An arginine sits at the start of a strand near the C-terminus of this target, close to a loop rich in phenylalanines. The protein is the UPF0102 protein GX164_06105 from a Clostridiales bacterium, possibly just one domain of it.

Target sequence: MRKDRGGTRAAGKTGEDIASNFLKSHGYEIIERNYYAGHCELDIVAQEQDGAVVFVEVKMRSNFSAFSRFGRPAAAVGREKQRHLIAAAEQYIRTHPDICEGKPVRIDIIEVYAPDDSSSPRITHLRNAVIVKPGYNK

Starting 79-residue minibinder: QPVDLNITVTPAFLRDEAAFKAYLLDILADRIFPDAPEPAFSGPKAELKRREGNTLTYTLSLKYDGKWYRRKAQVEIIQ

Structure prediction before any mutation:
């Protein structure tokens, strides 16, 4: 068996659970998980206490050593993935005016690094990781 | 610049400050060069400017194609 994860993967259920719990403990309400829109998906849709609707992409990484010398996090998304996230967010906004109308929106990334020795997972939450233009976050 | 980086981290990310600074610079590079598979950049610097309780402010800079890019990163430590 030779098929291993490279440096990052789309989060499984465990990674999404960790990210969801992190968000709840920091004042976010989880509105929906695993939203699908065409060929794009949103891992978590959340709302901040100030009303912002936040679309969260969750990435699970195999180790922390990816930080050496500006190592790019594999969850740093290329333009194609950014377009897919933006398209999915826009679809959600169009179909959920009861949640989104009149609210600021943003796309965030949460990275979960698997512990290598049973220590607690290392988590980063990058706000506005994908810039939505125009009219959403200026 | 009107856009700053806003990051929330668990304390474990801060145990290795050099690695954390590299992580912040990597985020800056992604913000500036989202499409570039291997952008050539130089002069990277991440400098802790201020700490107010659990809020850290870093100044990040790097140079690409002869131009300097600078951003503030506000880092919130979640206990």
């Amino acid at each position: 068996m030779r098929k291993d994860r490279g440096g990052t993967r789309a989060a499984g259920k465990t990674g999404e659970d960790i990210a969801s719990n992190f968000l709840k403990s920091h004042g976010y309400e989880i509105i929906e998980r695993n939203y699908y829109a065409g060929h794009c998906e949103l891992d978590i849709v959340a709302q901040e206490q100030d009303g912002a609707v936040v679309f969260v992409e969750v990435k699970m990484r195999s180790n922390f050593s990816a930080f050496s010398r500006f190592g790019r996090p594999a969850a740093a998304v290329g333009r194609e993935k950014q377009r897919h996230l933006i398209a999915a967010a826009e679809q959600y906004i169009r179909t959920h005016p009861d949640i989104c109308e009149g609210k600021p929106v943003r796309i965030d990334i949460i990275e979960v690094y698997a512990p290598d020795d049973s220590s607690s997972p290392r988590i980063t939450h990058l706000r506005n990781a994908v810039i939505v233009k125009p009219g959403y976050n200026k | 610049q009107p856009v700053d980086l806003n990051i929330t981290v668990t304390p474990a990310f801060l145990r290795d400050e050099a690695a954390f600074k590299a992580y912040l610079l990597d985020i800056l590079a992604d913000r500036i060069f989202p499409d570039a598979p291997e952008p050539a950049f130089s002069g990277p610097k991440a400098e802790l400017k201020r700490r107010e309780g659990n809020t850290l402010t870093y100044t990040l800079s790097l140079k690409y194609d002869g131009k300097w890019y600078r951003r503030k990163a506000q880092v919130e430590i979640i206990q």

All structures and binding outcomes here were computed, and none was measured in an assay. Every mutation was made in the binder, and each mutant was compared with the parent, meaning the best design up to that point.

## I78V

I78, in the binder's fourth strand, had no assignable contacts because the starting design lacked a reliable pose. Shortening it was predicted to stabilize the complex, and this mutant became the parent. V78 rested against the target's helical F22 and H26, a plausible home for a small hydrophobic side chain.

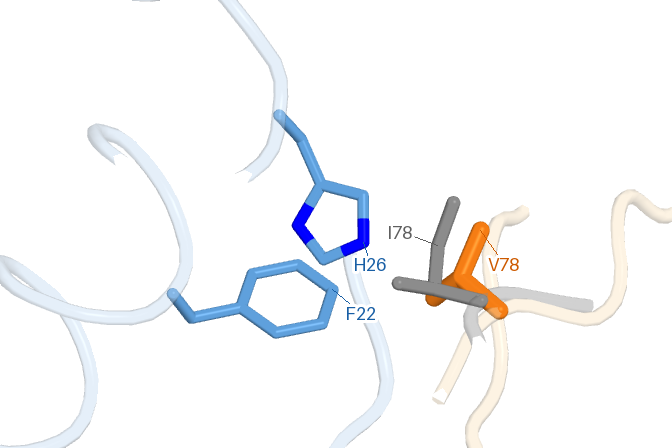
I78V near target F22 and H26, with the old side chain gray, the new one orange and target residues blue. Throughout, dashed lines are the polar contacts of just the one model drawn; only those that persist from model to model count as bonds in the text.

## E38K/V78I

Loop residue E38 grazed target R72, while V78 contacted F22 and H26. Predicted binding hardly moved, so the parent stayed. K38 only brushed target F70, G71 and R72, and I78 made the same contacts as valine. That leaves the earlier gain without an obvious explanation.

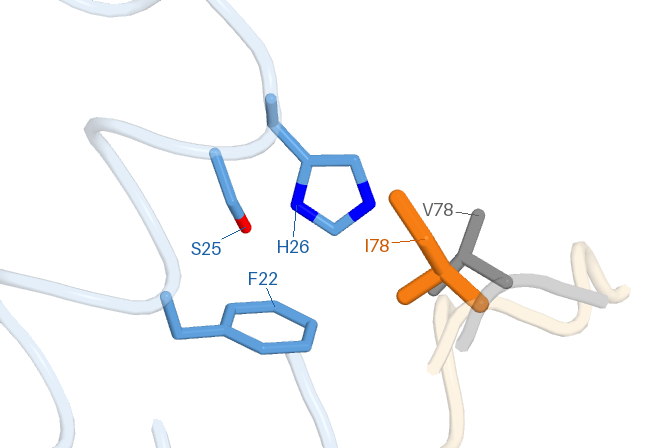
V78I beside target F22, S25 and H26.

## N6M

N6, in the first strand, lay against target R127 and paired with its backbone. The mutation was predicted to leave binding about the same and was not kept. Methionine preserved both contacts, as expected when the main chain supplies the hydrogen bond.

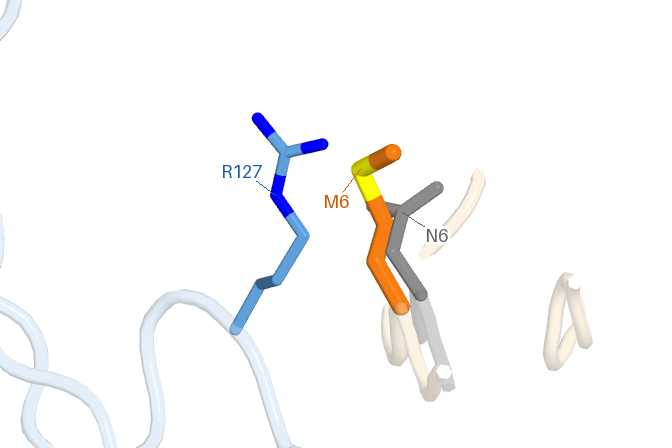
N6M next to target R127.

## Y23E/L25M

In the second helix, Y23 contacted target F67 and T124 and hydrogen-bonded to T124, while L25 touched F70. The pair was predicted to weaken binding and was dropped. No reliable pose remained. Trading an aromatic ring for a carboxylate probably cost packing, although L25M may have contributed.

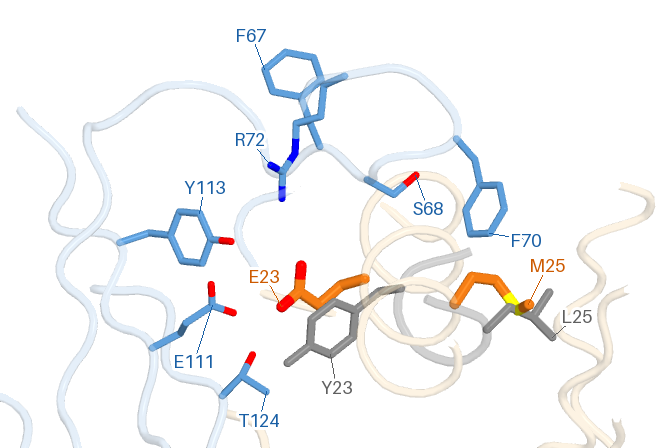
Y23E/L25M with target F67, F70 and T124.

## A19E/A36P

Neither A19 in the second helix nor A36 in a loop made steady contact. Together, the mutations were predicted to strengthen binding, giving a new parent. E19 formed a salt bridge with target R122, and an unfavorable approach between binder R15 and that arginine disappeared. Charge matching likely helped, though P36, still off the target, may have stiffened its loop.

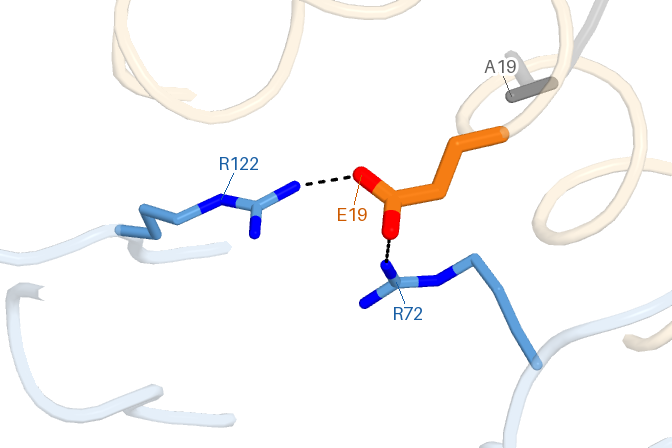
A19E with target R72 and R122.

## V9Y/A12Q

V9 in the first strand sat on target T124. A12 in the first helix touched R122 and hydrogen-bonded to it through its own backbone. This mutant was predicted to destabilize the complex severely and was discarded. It had no dependable pose, perhaps because one or both larger side chains crowded the target strand.

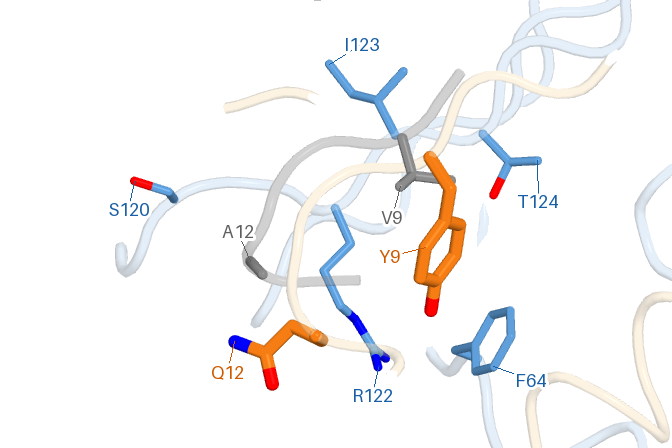
V9Y/A12Q near target R122, I123 and T124.

## T8K/V9L

T8 paired with the backbone of target H125, and V9 contacted T124. Binding was predicted to weaken, so the parent stood. Both contacts survived, but the pose shifted, binder F13 left target Y113 and T124, and binder R15 approached R122 again. Replacing two β-branched residues, which favor strands, may have disturbed the fit.

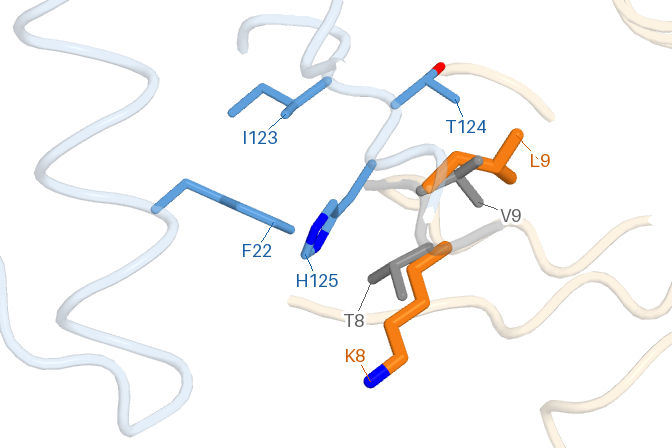
T8K/V9L along target I123, T124 and H125.

## T10E/F33I

Loop residue T10 hydrogen-bonded to the backbones of target P121 and I123 and lay against I123. F33 had no steady contact. The changes were predicted to destabilize the complex and were rejected. E10 merely skimmed target residues 121–123 and I33 stayed off the interface, which points to the lost threonine bonds as the likelier cause.

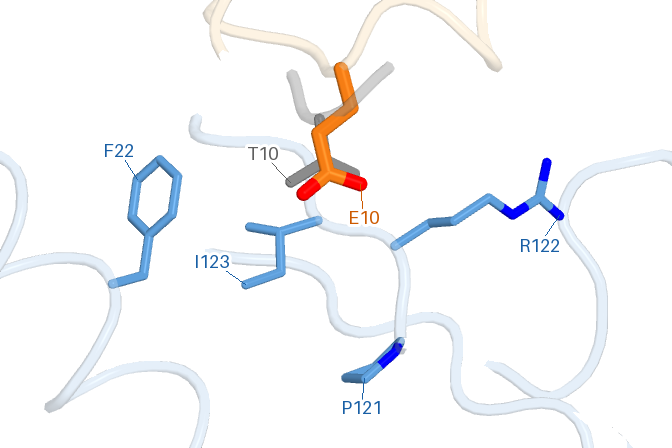
T10E facing target P121, R122 and I123.

## D30E/L62E

D30 in the second helix made a salt bridge with target R69 and a hydrogen bond to the A76 backbone. L62 in the third strand touched F70. Predicted binding was essentially unchanged, and the parent was retained. In a shifted pose, E30 just reached target R72 and E62 lost contact, suggesting that the old interactions were dispensable.

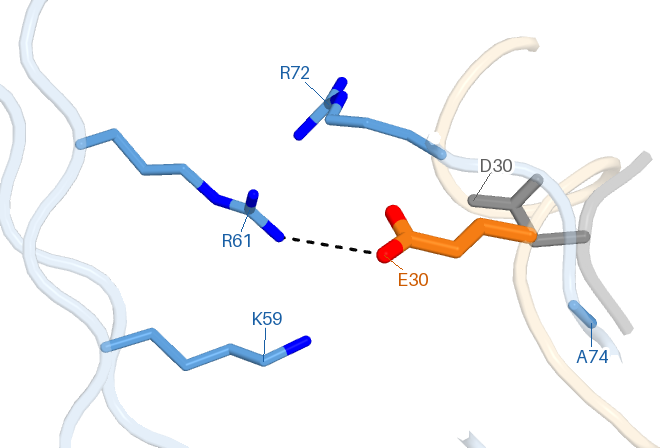
D30E near target K59, R61, R72 and A74, with the old binder laid onto the new pose.

## E19D/P44K

E19 held the salt bridge to target R122, and loop residue P44 touched F70. The mutant was predicted to bind much like the parent, which stayed. D19 gave up the bridge and met target F64, while K44 made no steady contact. A new bridge from binder D30 to target R72 may have compensated.

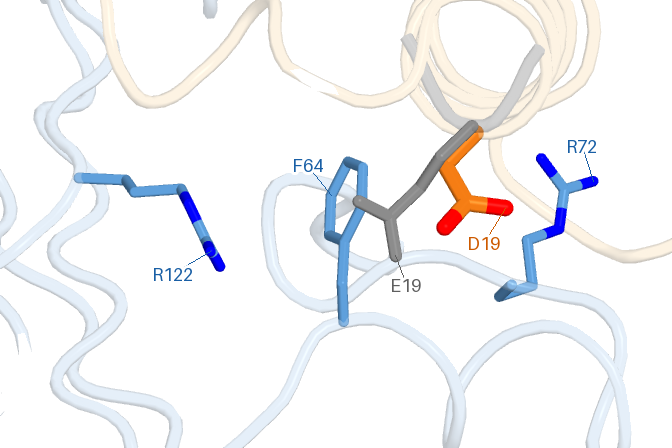
E19D among target F64, R72 and R122.

## D30E/L62H

The parent's D30 engaged target R69 and A76, and its L62 contacted F70. This pair had no clear effect on predicted stability and was not adopted. E30 kept the R69 bridge, and H62 lost F70, which binder A29 now touched. That target loop seemed to accept several arrangements.

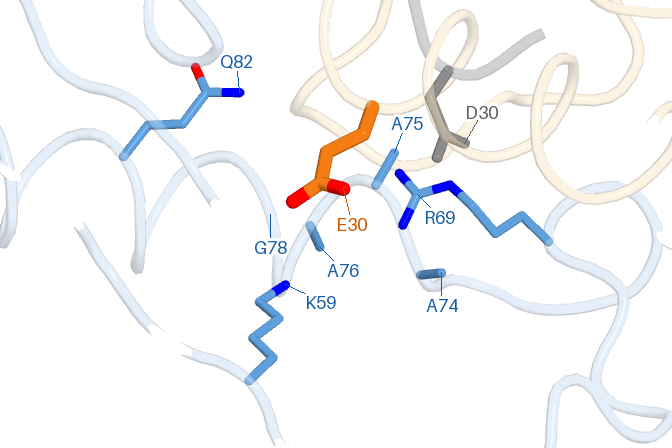
D30E near target R69, A76 and Q82.

## I7H/Y23T

I7 in the first strand rested on target L126, and Y23 both touched and hydrogen-bonded to T124. Binding was predicted to weaken sharply, and the mutant was dropped. No trustworthy pose emerged. Histidine is a polar partner for leucine and threonine lacks tyrosine's reach, so either could have been responsible.

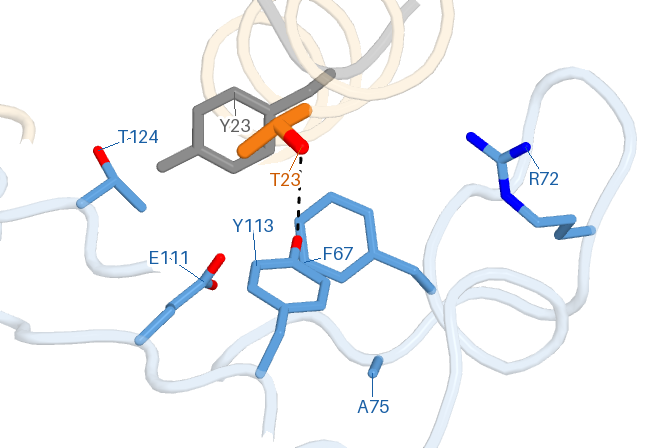
Y23T with target F67, E111, Y113 and T124.

## Y23F/I27F

Y23 bonded to target T124, while I27, one helical turn along, contacted L126. These mutations were predicted to destabilize the complex greatly, leaving the parent in place. Again the pose was undefined. F23 lacked the hydrogen-bonding hydroxyl and F27 may have been too bulky, but the two effects could not be separated.

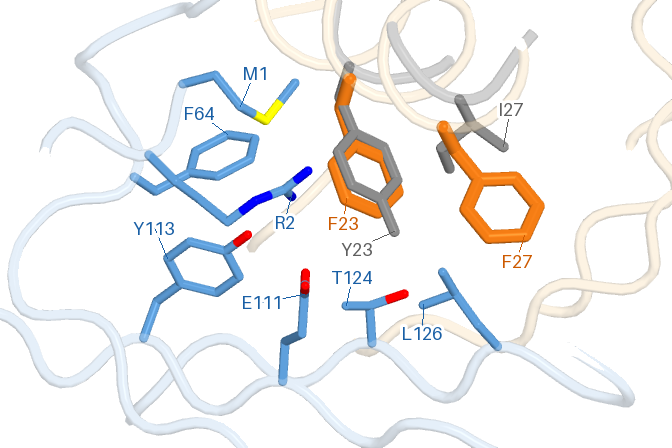
Y23F/I27F near target Y113, T124 and L126.

## T10L

T10 touched target I123 and bonded to the main chain there and at P121. Leucine was predicted to weaken binding and was not kept. It left no reliable pose. Together with T10E/F33I, this single mutation suggested that threonine's small size and hydroxyl suited the exposed target backbone.

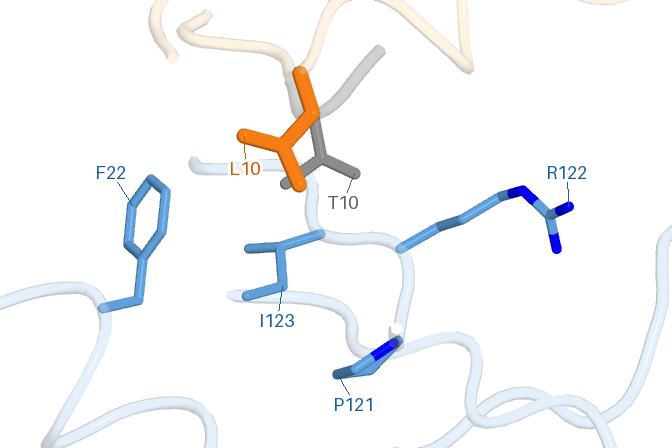
T10L beside target P121, R122 and I123.

## D26E

D26 in the second helix hydrogen-bonded to target S68 and formed a salt bridge with R69. Lengthening it made little predicted difference, so the parent remained. E26 lay against target F67 and P73 instead, apparently an even exchange of polar contacts for packing.

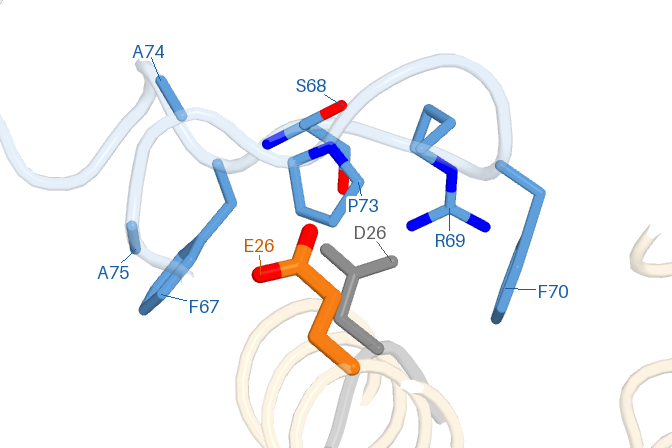
D26E with target F67, S68, R69 and P73.

## D30N/E38P

D30 bonded to target R69 and A76, and E38 had no steady contact in this parent. The pair was predicted to stabilize the complex and was carried forward. N30 made only glancing contacts, but P38 settled on target R72 and binder D35 reached R79. Proline may have shaped the loop favorably, though removing two negative charges could also have mattered.

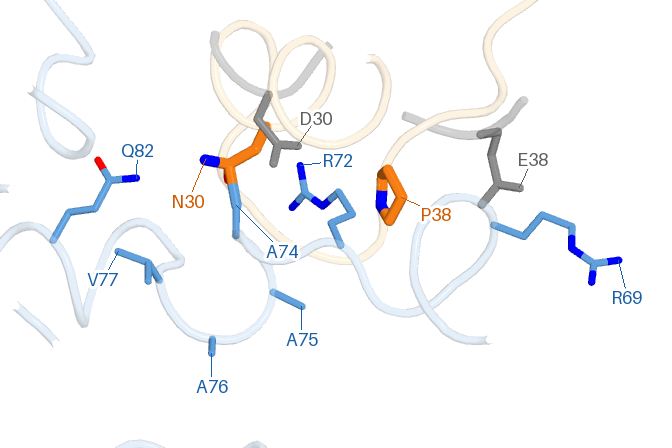
D30N/E38P around target R69, R72, A76 and Q82.

## I7L/E19D

I7 contacted target L126, while E19 touched F64 and F67 and bridged to R122. Predicted binding stayed level, and the parent was kept. L7 still covered L126, consistent with its similar size and hydrophobicity. D19 retained only F64, and a new hydrogen bond from binder Y23 to target E111 may have offset the loss.

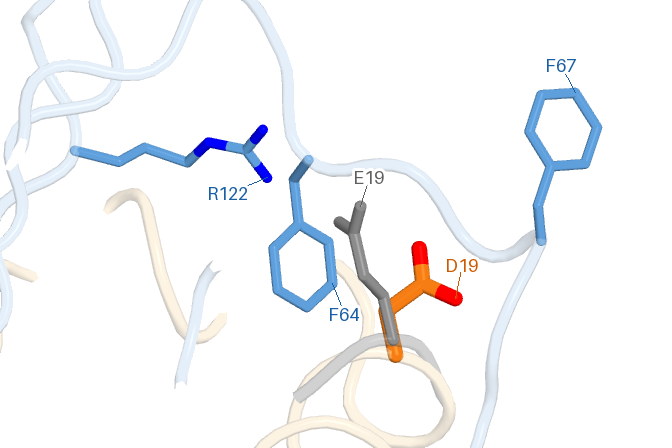
E19D near target F64, F67 and R122.

## I7V/E19R

Here I7 again started on target L126, and E19 on F64, F67 and R122. The combination was predicted to weaken binding drastically and was rejected. No dependable pose survived. Since aspartate had been tolerated without the bridge, repulsion between R19 and target R122 was likelier than simple loss of that bond, though valine may also have underfilled its site.

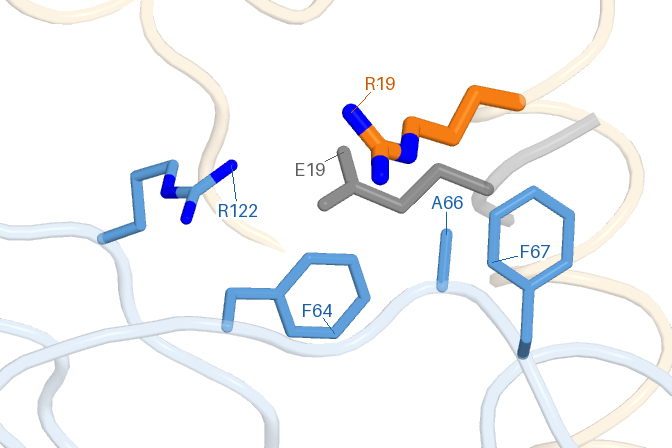
E19R facing target F64, F67 and R122.

## A12N/F13M

In the first helix, A12 touched and backbone-bonded to target R122, and F13 contacted F67, R122, I123 and T124. The mutant was predicted to strengthen binding and became the parent. N12 hydrogen-bonded to the backbones of target S120 and P121, while M13 lay across Y113, R122 and T124. The added bonds and methionine's flexibility could each have helped.

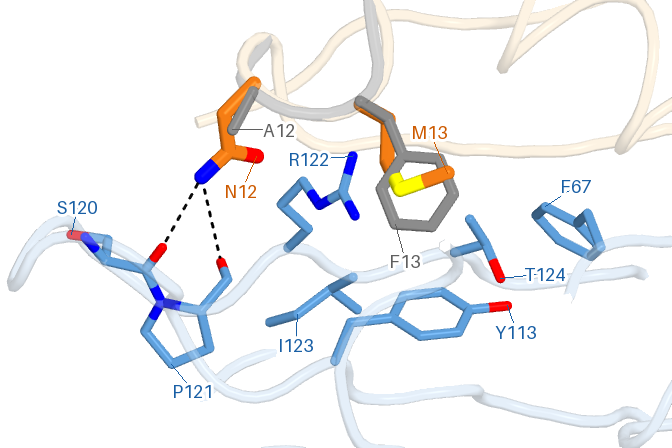
A12N/F13M with target Y113, S120, P121, R122 and T124.

## What the predictions favor

The best design combined I78V, A19E/A36P, D30N/E38P and A12N/F13M. It had a confidently modelled interface and was predicted to bind far better than the start.

Final sequence: QPVDLNITVTPNMLRDEAEFKAYLLDILANRIFPDPPPPAFSGPKAELKRREGNTLTYTLSLKYDGKWYRRKAQVEIVQ

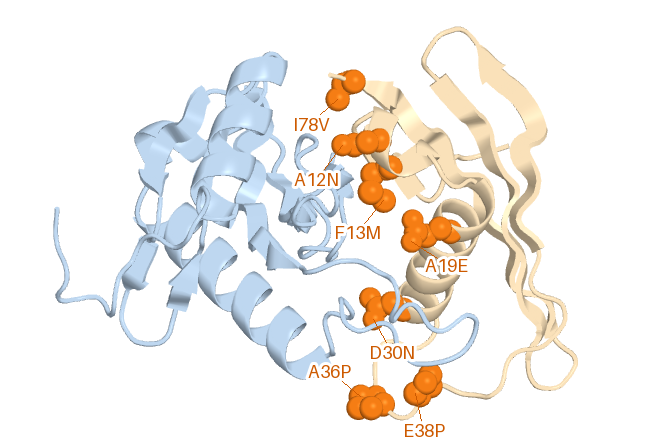
The final complex, with the target pale blue, the binder pale orange and side chains changed from the start as orange spheres.

The predictions favored a binder whose positions 6, 8 and 10 paired backbone to backbone with target R127, H125 and I123. Along that strand, they favored isoleucine or leucine at 7 against L126, valine at 9 against T124, and threonine at 10. The helices supplied Y23 for target F67 and T124, I27 for L126, and N12, M13 and an acid at 19 around R122. At the edges, binder V78 covered target F22 and H26, while P34, D35 and P38 met R72 and R79.

Positions 6, 26, 30 and 62 tolerated the changes tried. The predictions argued against replacing T10 or Y23, enlarging V9 or I27, and placing a positive charge at 19. Apart from T10, those warnings came only from double mutants, so the blame on any one residue remained an inference.